A binder for the FeoA family protein from Nostocales faced a chemically mixed site, where exposed aromatic and aliphatic side chains lay among arginines, lysines and glutamates. The problem was to cover the nonpolar surface without stranding the charges beside it.

The target sequence: MFTPFSFTGCSLELLKPGEKGIIISCKTQDESIRKKLISMGITTGNSIILEQQFPSLIVKFNNISMTIDRQTARAIYVRVVDG

The starting design, a helical minibinder of 94 residues: SLKELEKDKKFIRELRKIIKNKDLSREEMGEIHRILMERIHKYAGEPKSVESVLKDLKDIMEEMSKEEIKEMLLRAADLLMDYVKYAEKIEKAQ

All structures here were computer models, and the effects on binding were predicted from them, not measured. Each step made substitutions in the best binder so far, the incumbent, and was judged against it.

## Step 1: His41 to Phe

His41, in the binder's second helix, rested against target Arg74. Replacing it with Phe improved predicted binding, and the variant became the incumbent. The new ring met the same arginine, whose flat, positively charged end may have suited a phenyl face better than an imidazole.

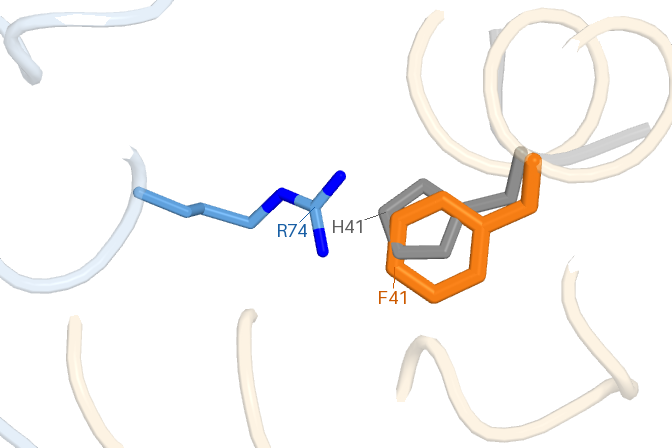
His41 to Phe beside target Arg74, with the old side chain gray, the new one orange and target residues blue. Only one of the repeated predictions is pictured each time, with dashes for its possible hydrogen bonds; a bond that most other predictions lack is treated as absent in the text.

## Step 2: Ala44 to Ser, Glu71 to Ala

Neither Ala44 in helix 2 nor Glu71 in helix 4 held a steady target contact in the incumbent. The pair came out ahead in the prediction and was kept. Ser44 only grazed target Arg70, and Ala71 found no partner. Binder Ile60 also left target Phe7, and binder Glu46 now lay near the like-charged target Glu13, so the contacts did not explain the gain.

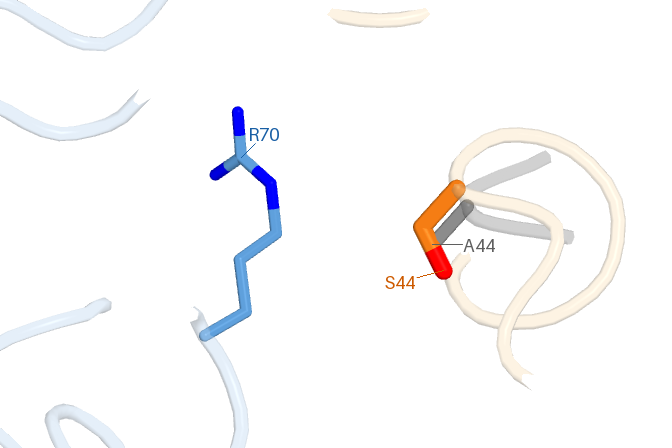
Ala44 to Ser, shown with target Arg70.

## Step 3: Lys55 to Glu

This substitution reversed the charge of a helix 3 residue that had no lasting contact with the target. Predicted binding was essentially unchanged, and the incumbent stayed. Glu55 brushed target Gln29 and binder Asp56 reached target Thr28, but position 55 was probably too peripheral for its charge to matter.

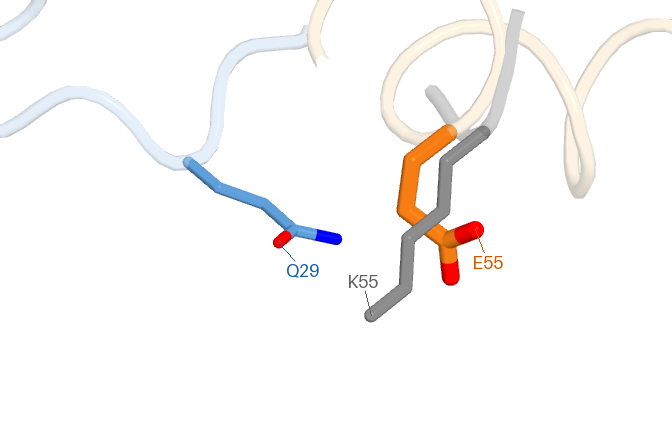
Lys55 to Glu, shown with target Gln29.

## Step 4: Asp56 to Ile, Asp78 to Glu

Asp56 in helix 3 skimmed the target loop of Lys27, Thr28 and Gln29, while Asp78 in helix 4 just reached target Lys16. The variant scored about level with the incumbent and was not kept. Ile56 settled against target Gln29, and Glu78 remained at the fringe of Lys16. Binder Leu57 lost target Tyr77, perhaps offsetting the new packing.

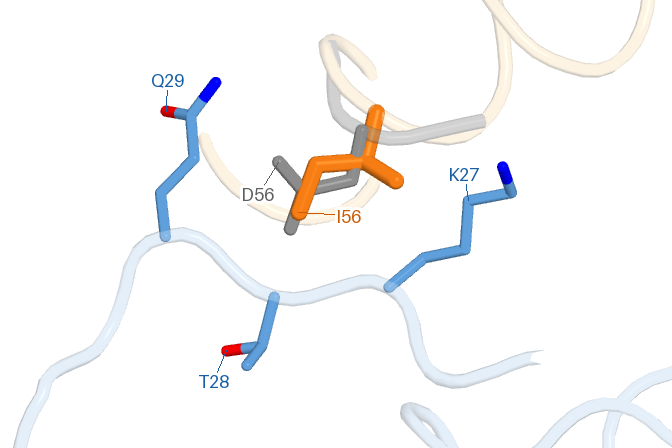
Asp56 to Ile beside target Lys27, Thr28 and Gln29.

## Step 5: Phe41 to Tyr, Met72 to Ile

Phe41 lay against target Arg74, and Met72 in helix 4 lightly touched target Leu14. Together the substitutions were expected to reduce affinity, and both were dropped. Tyr41 kept its packing and added a hydrogen bond to Arg74, while Ile72 met target Cys10. These added contacts did not account for the loss.

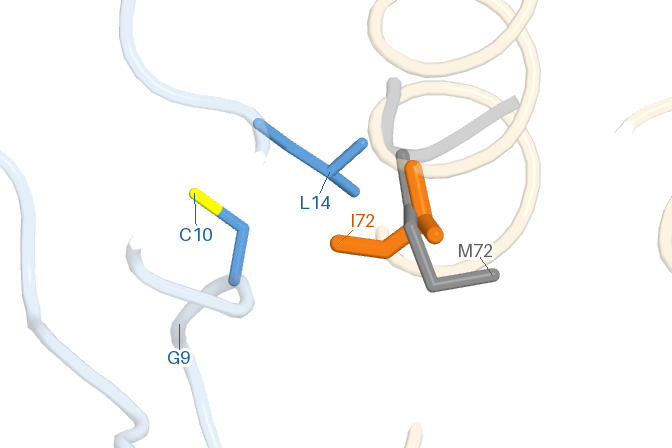
Met72 to Ile near target Gly9, Cys10 and Leu14.

## Step 6: Lys48 to Arg, Arg75 to Ile

Lys48 in helix 3 had no regular partner. Arg75 in helix 4 lay across target Cys10 and Leu14, hydrogen-bonded to that leucine's backbone and formed a salt bridge with target Glu19. The variant fell far behind in the prediction. It could not be placed reliably on the target, so its contacts were unknown. Isoleucine's inability to make either polar interaction was a likely cause, though Arg48 was not tested alone.

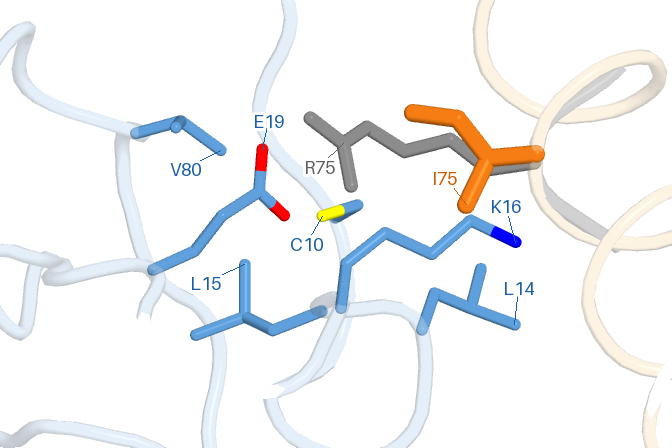
Arg75 to Ile, laid onto the incumbent's pose, near target Cys10, Leu14 and Glu19.

## Step 7: Ser49 to Tyr

Ser49, a small helix 3 residue without a steady target contact, became a bulky aromatic. Predicted binding was reduced, so serine stayed. Tyr49 leaned on target Gln71 and binder Asp56 engaged target Thr28 and Gln29, but binder Val53 came away from target Arg74. Accommodating the ring may have cost more useful packing than it supplied.

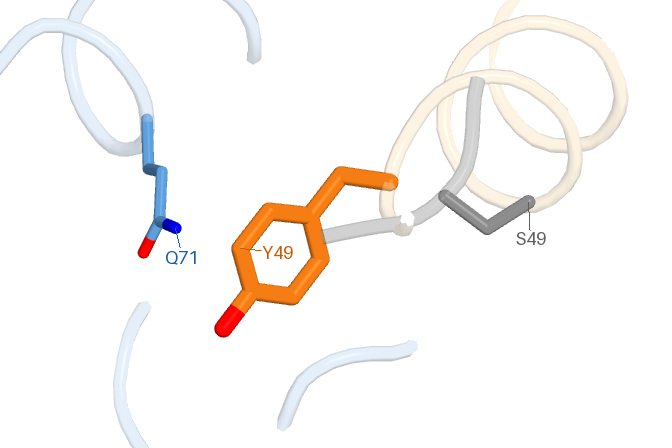
Ser49 to Tyr, shown with target Gln71.

## Step 8: Lys48 to Tyr, Arg75 to Tyr

Tyrosine replaced both the unengaged Lys48 and Arg75, the partner of target Cys10, Leu14 and Glu19. This design scored below the incumbent and was set aside. Tyr48 met target Gln71, while Tyr75 spread over a target patch including Phe7, Cys10, Leu14, Leu15 and Val80 and hydrogen-bonded to Glu19. Broader packing may not have repaid the loss of arginine's salt bridge and backbone hydrogen bond, although Tyr48 could also have contributed.

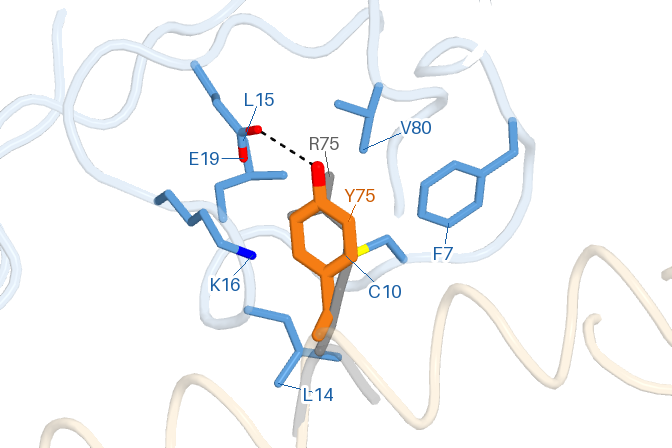
Arg75 to Tyr among target Phe7, Cys10, Leu14, Glu19 and Val80.

## Step 9: Leu79 to Val, Tyr83 to Ser

On helix 4, Leu79 covered target Glu13 and Leu14, and Tyr83 lay against target Phe54 and Arg70, hydrogen-bonding to the latter. Shrinking both sharply reduced predicted binding, and the incumbent stood. Val79 retained only Leu14, and Ser83 only Phe54. The shorter side chains apparently could not span this surface, though their separate costs were unknown.

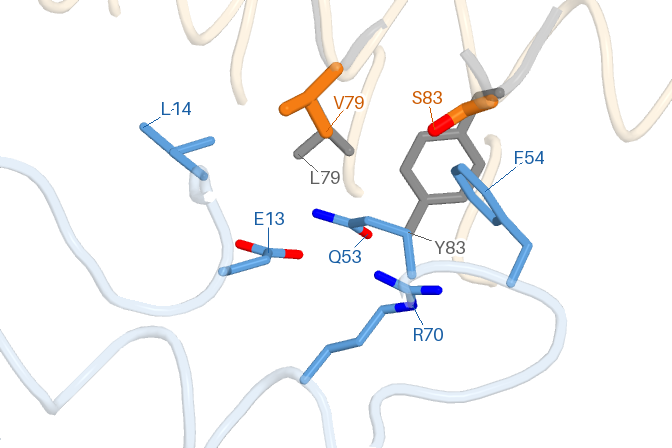
Leu79 to Val and Tyr83 to Ser, with target Glu13, Leu14, Phe54 and Arg70.

## Step 10: Ala71 to Ile, Asp82 to Tyr

Ala71 made no persistent contact, whereas Asp82, further along helix 4, rested on target Phe54. The variant scored far below the incumbent and was discarded. Ile71 remained unengaged, Tyr82 still met Phe54, and contacts appeared elsewhere, including a hydrogen bond between binder Glu68 and target Ser6. Nothing in these contacts explained so large a drop.

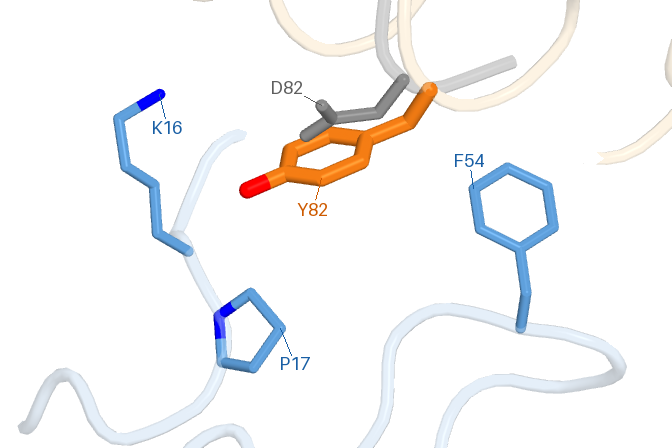
Asp82 to Tyr near target Lys16, Pro17 and Phe54.

## Step 11: Glu68 to Leu, Ala76 to Ile

In helix 4, Glu68 lay along target Phe7 and Thr8, and Ala76 grazed target Leu14. The pair was expected to reduce affinity greatly and was rejected. Leu68 scarcely reached Phe7, Ile76 pressed on Leu14, and the binder shifted on the target. A branched side chain may have been too bulky at position 76, or the lost packing at 68 may have mattered.

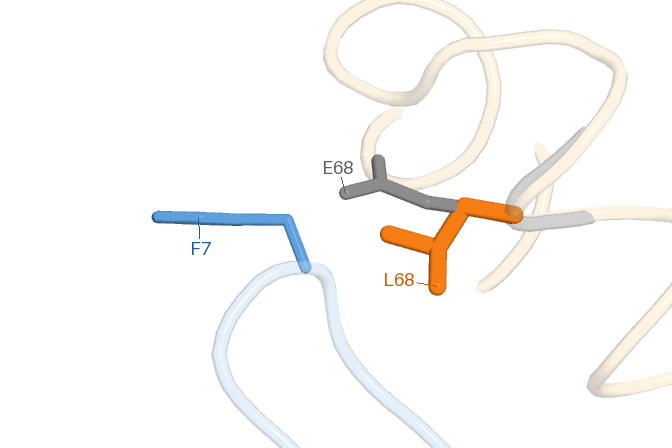
Glu68 to Leu beside target Phe7, with the old binder laid onto the new pose.

## Step 12: Phe41 to Ala, Asp56 to Glu

Phe41 covered target Arg74, and Asp56 sat at the edge of the target's Lys27 to Gln29 loop. The prediction put this variant behind the incumbent, which remained. Ala41 hardly reached Arg74, and Glu56 met target Tyr77. Despite some new packing elsewhere, binder Glu46 lost its salt bridge to Arg74, so a looser hold on that arginine was a plausible cause.

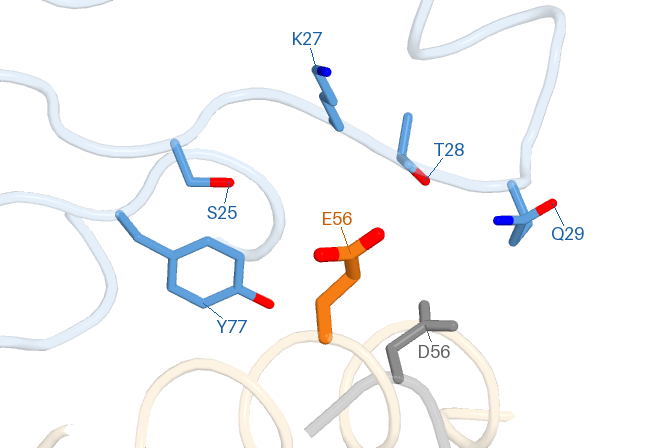
Asp56 to Glu, with target Lys27, Thr28, Gln29 and Tyr77.

## Step 13: Asp78 to Glu

Asp78, in marginal contact with target Lys16, was now lengthened on its own. Predicted binding stayed about the same, and aspartate was retained. Glu78 lay against Lys16 and formed a salt bridge, but competition from water and the cost of ordering flexible side chains may have cancelled the benefit.

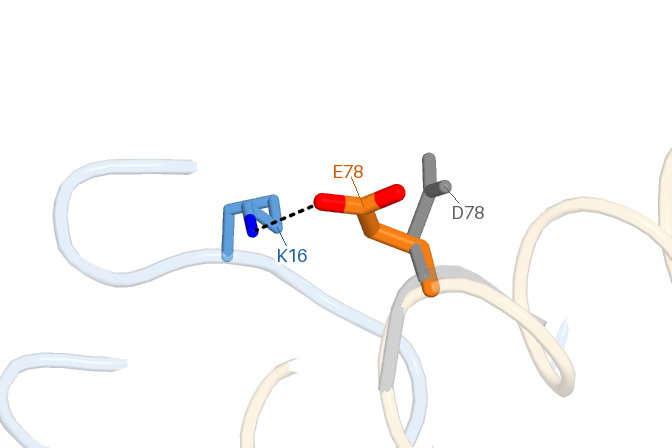
Asp78 to Glu beside target Lys16.

## Step 14: Leu79 to His, Tyr86 to Gln

Leu79 sat over target Glu13 and Leu14, while Tyr86, late in helix 4, covered target Phe54 and Pro55. A large loss of affinity was predicted, and neither substitution was kept. His79 held both neighbors and hydrogen-bonded to Glu13, whereas Gln86 lost Pro55. As in step 9, removing nonpolar surface from this helix face was probably costly.

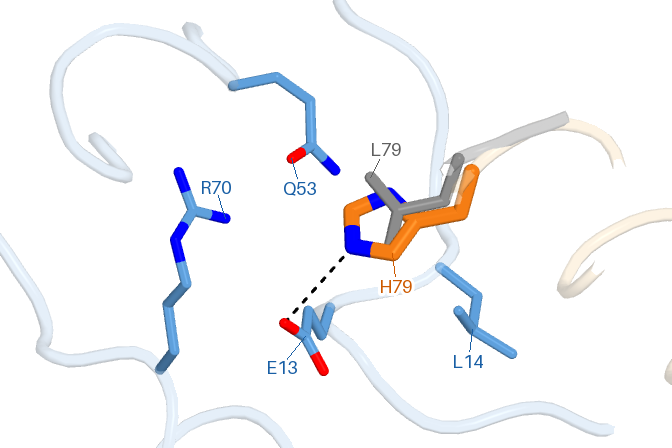
Leu79 to His among target Glu13, Leu14, Gln53 and Arg70.

## Step 15: Glu46 to Asp, Val53 to His

Glu46, in a binder loop, formed a salt bridge with target Arg74 but lay near target Glu13. Val53 in helix 3 also touched Arg74. The pair was expected to enhance affinity, and this variant became the incumbent. Asp46 gave up the bridge and hydrogen-bonded to target Gln71, while His53 stayed against Arg74. Binder Ser44 and Tyr83 gained hydrogen bonds to target Arg74 and Glu13, respectively. These bonds and reduced charge repulsion may have helped, but neither substitution could be credited alone.

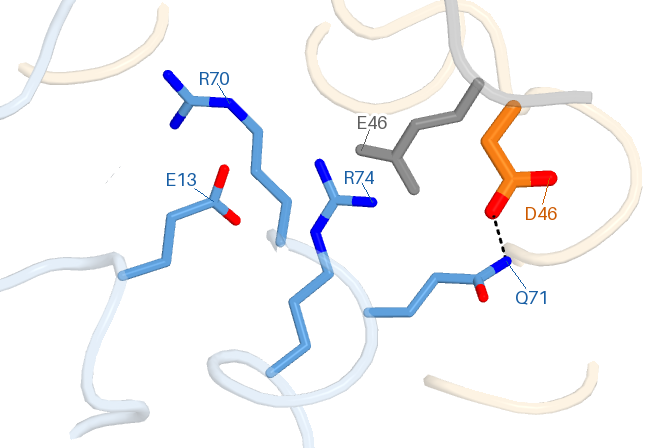
Glu46 to Asp, with target Glu13, Arg70, Gln71 and Arg74.

## Step 16: Glu14 to Lys, Ser52 to Gly

Binder Glu14 in helix 1 and Ser52 in helix 3 both lacked steady target contacts. The variant came out behind in the prediction and was dropped. Neither new residue engaged the target, although binder Asp46 gained a salt bridge to target Arg74 and binder Ile60 lost target Lys27. The contacts gave no clear reason, but glycine may have destabilized helix 3.

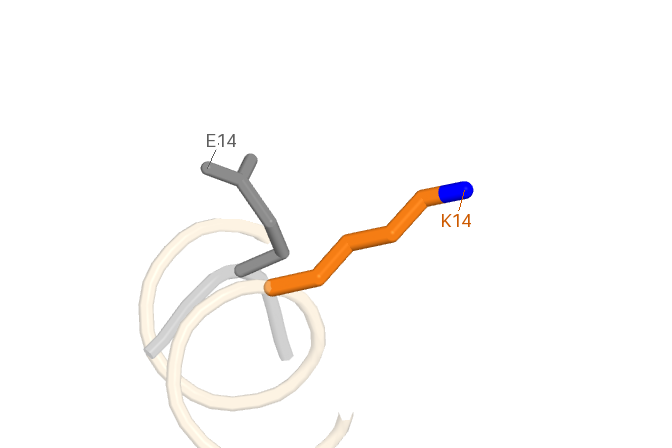
Glu14 to Lys, with no target residue close enough to be drawn.

## The resulting design

The best design overall came from step 15 and scored far above the start, with a confidently predicted interface. It carried His41 to Phe, Ala44 to Ser, Glu46 to Asp, Val53 to His and Glu71 to Ala.

Its sequence: SLKELEKDKKFIRELRKIIKNKDLSREEMGEIHRILMERIFKYSGDPKSVESHLKDLKDIMEEMSKEEIKAMLLRAADLLMDYVKYAEKIEKAQ

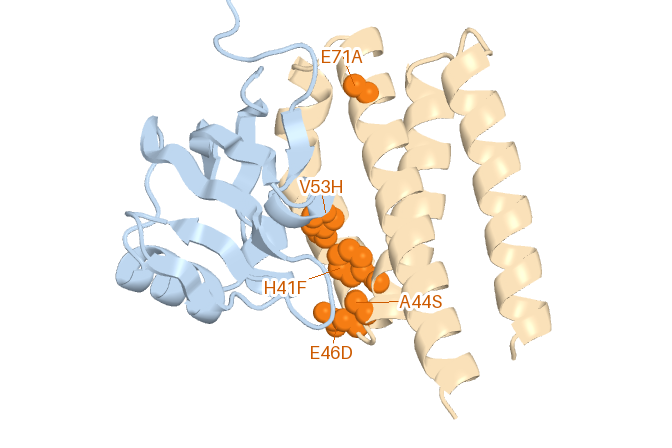
The final complex, with the target pale blue, the binder pale orange and the substituted side chains as orange spheres.

Along binder helix 4, the predictions favored arginine at 75 for target Glu19 and the Leu14 backbone, leucine at 79 over target Glu13 and Leu14, and tyrosines at 83 and 86 around target Phe54. Near target Arg74 and Gln71, they favored a phenyl ring at 41, the only gain isolated by a single substitution, accompanied by short polar residues at 44 and 46 and histidine at 53. Binder Leu57 and Ile60 supplied aliphatic cover for target Tyr77.

The changes to avoid, mostly inferred from paired substitutions, were replacing Arg75, shrinking positions 41, 79, 83 or 86, putting glycine at 52, and introducing large hydrophobic groups at 49, 68, 71, 76 or 82. Charge reversal at 55 and a longer acid at 78 made little difference, and extra contacts alone were a poor guide to predicted affinity.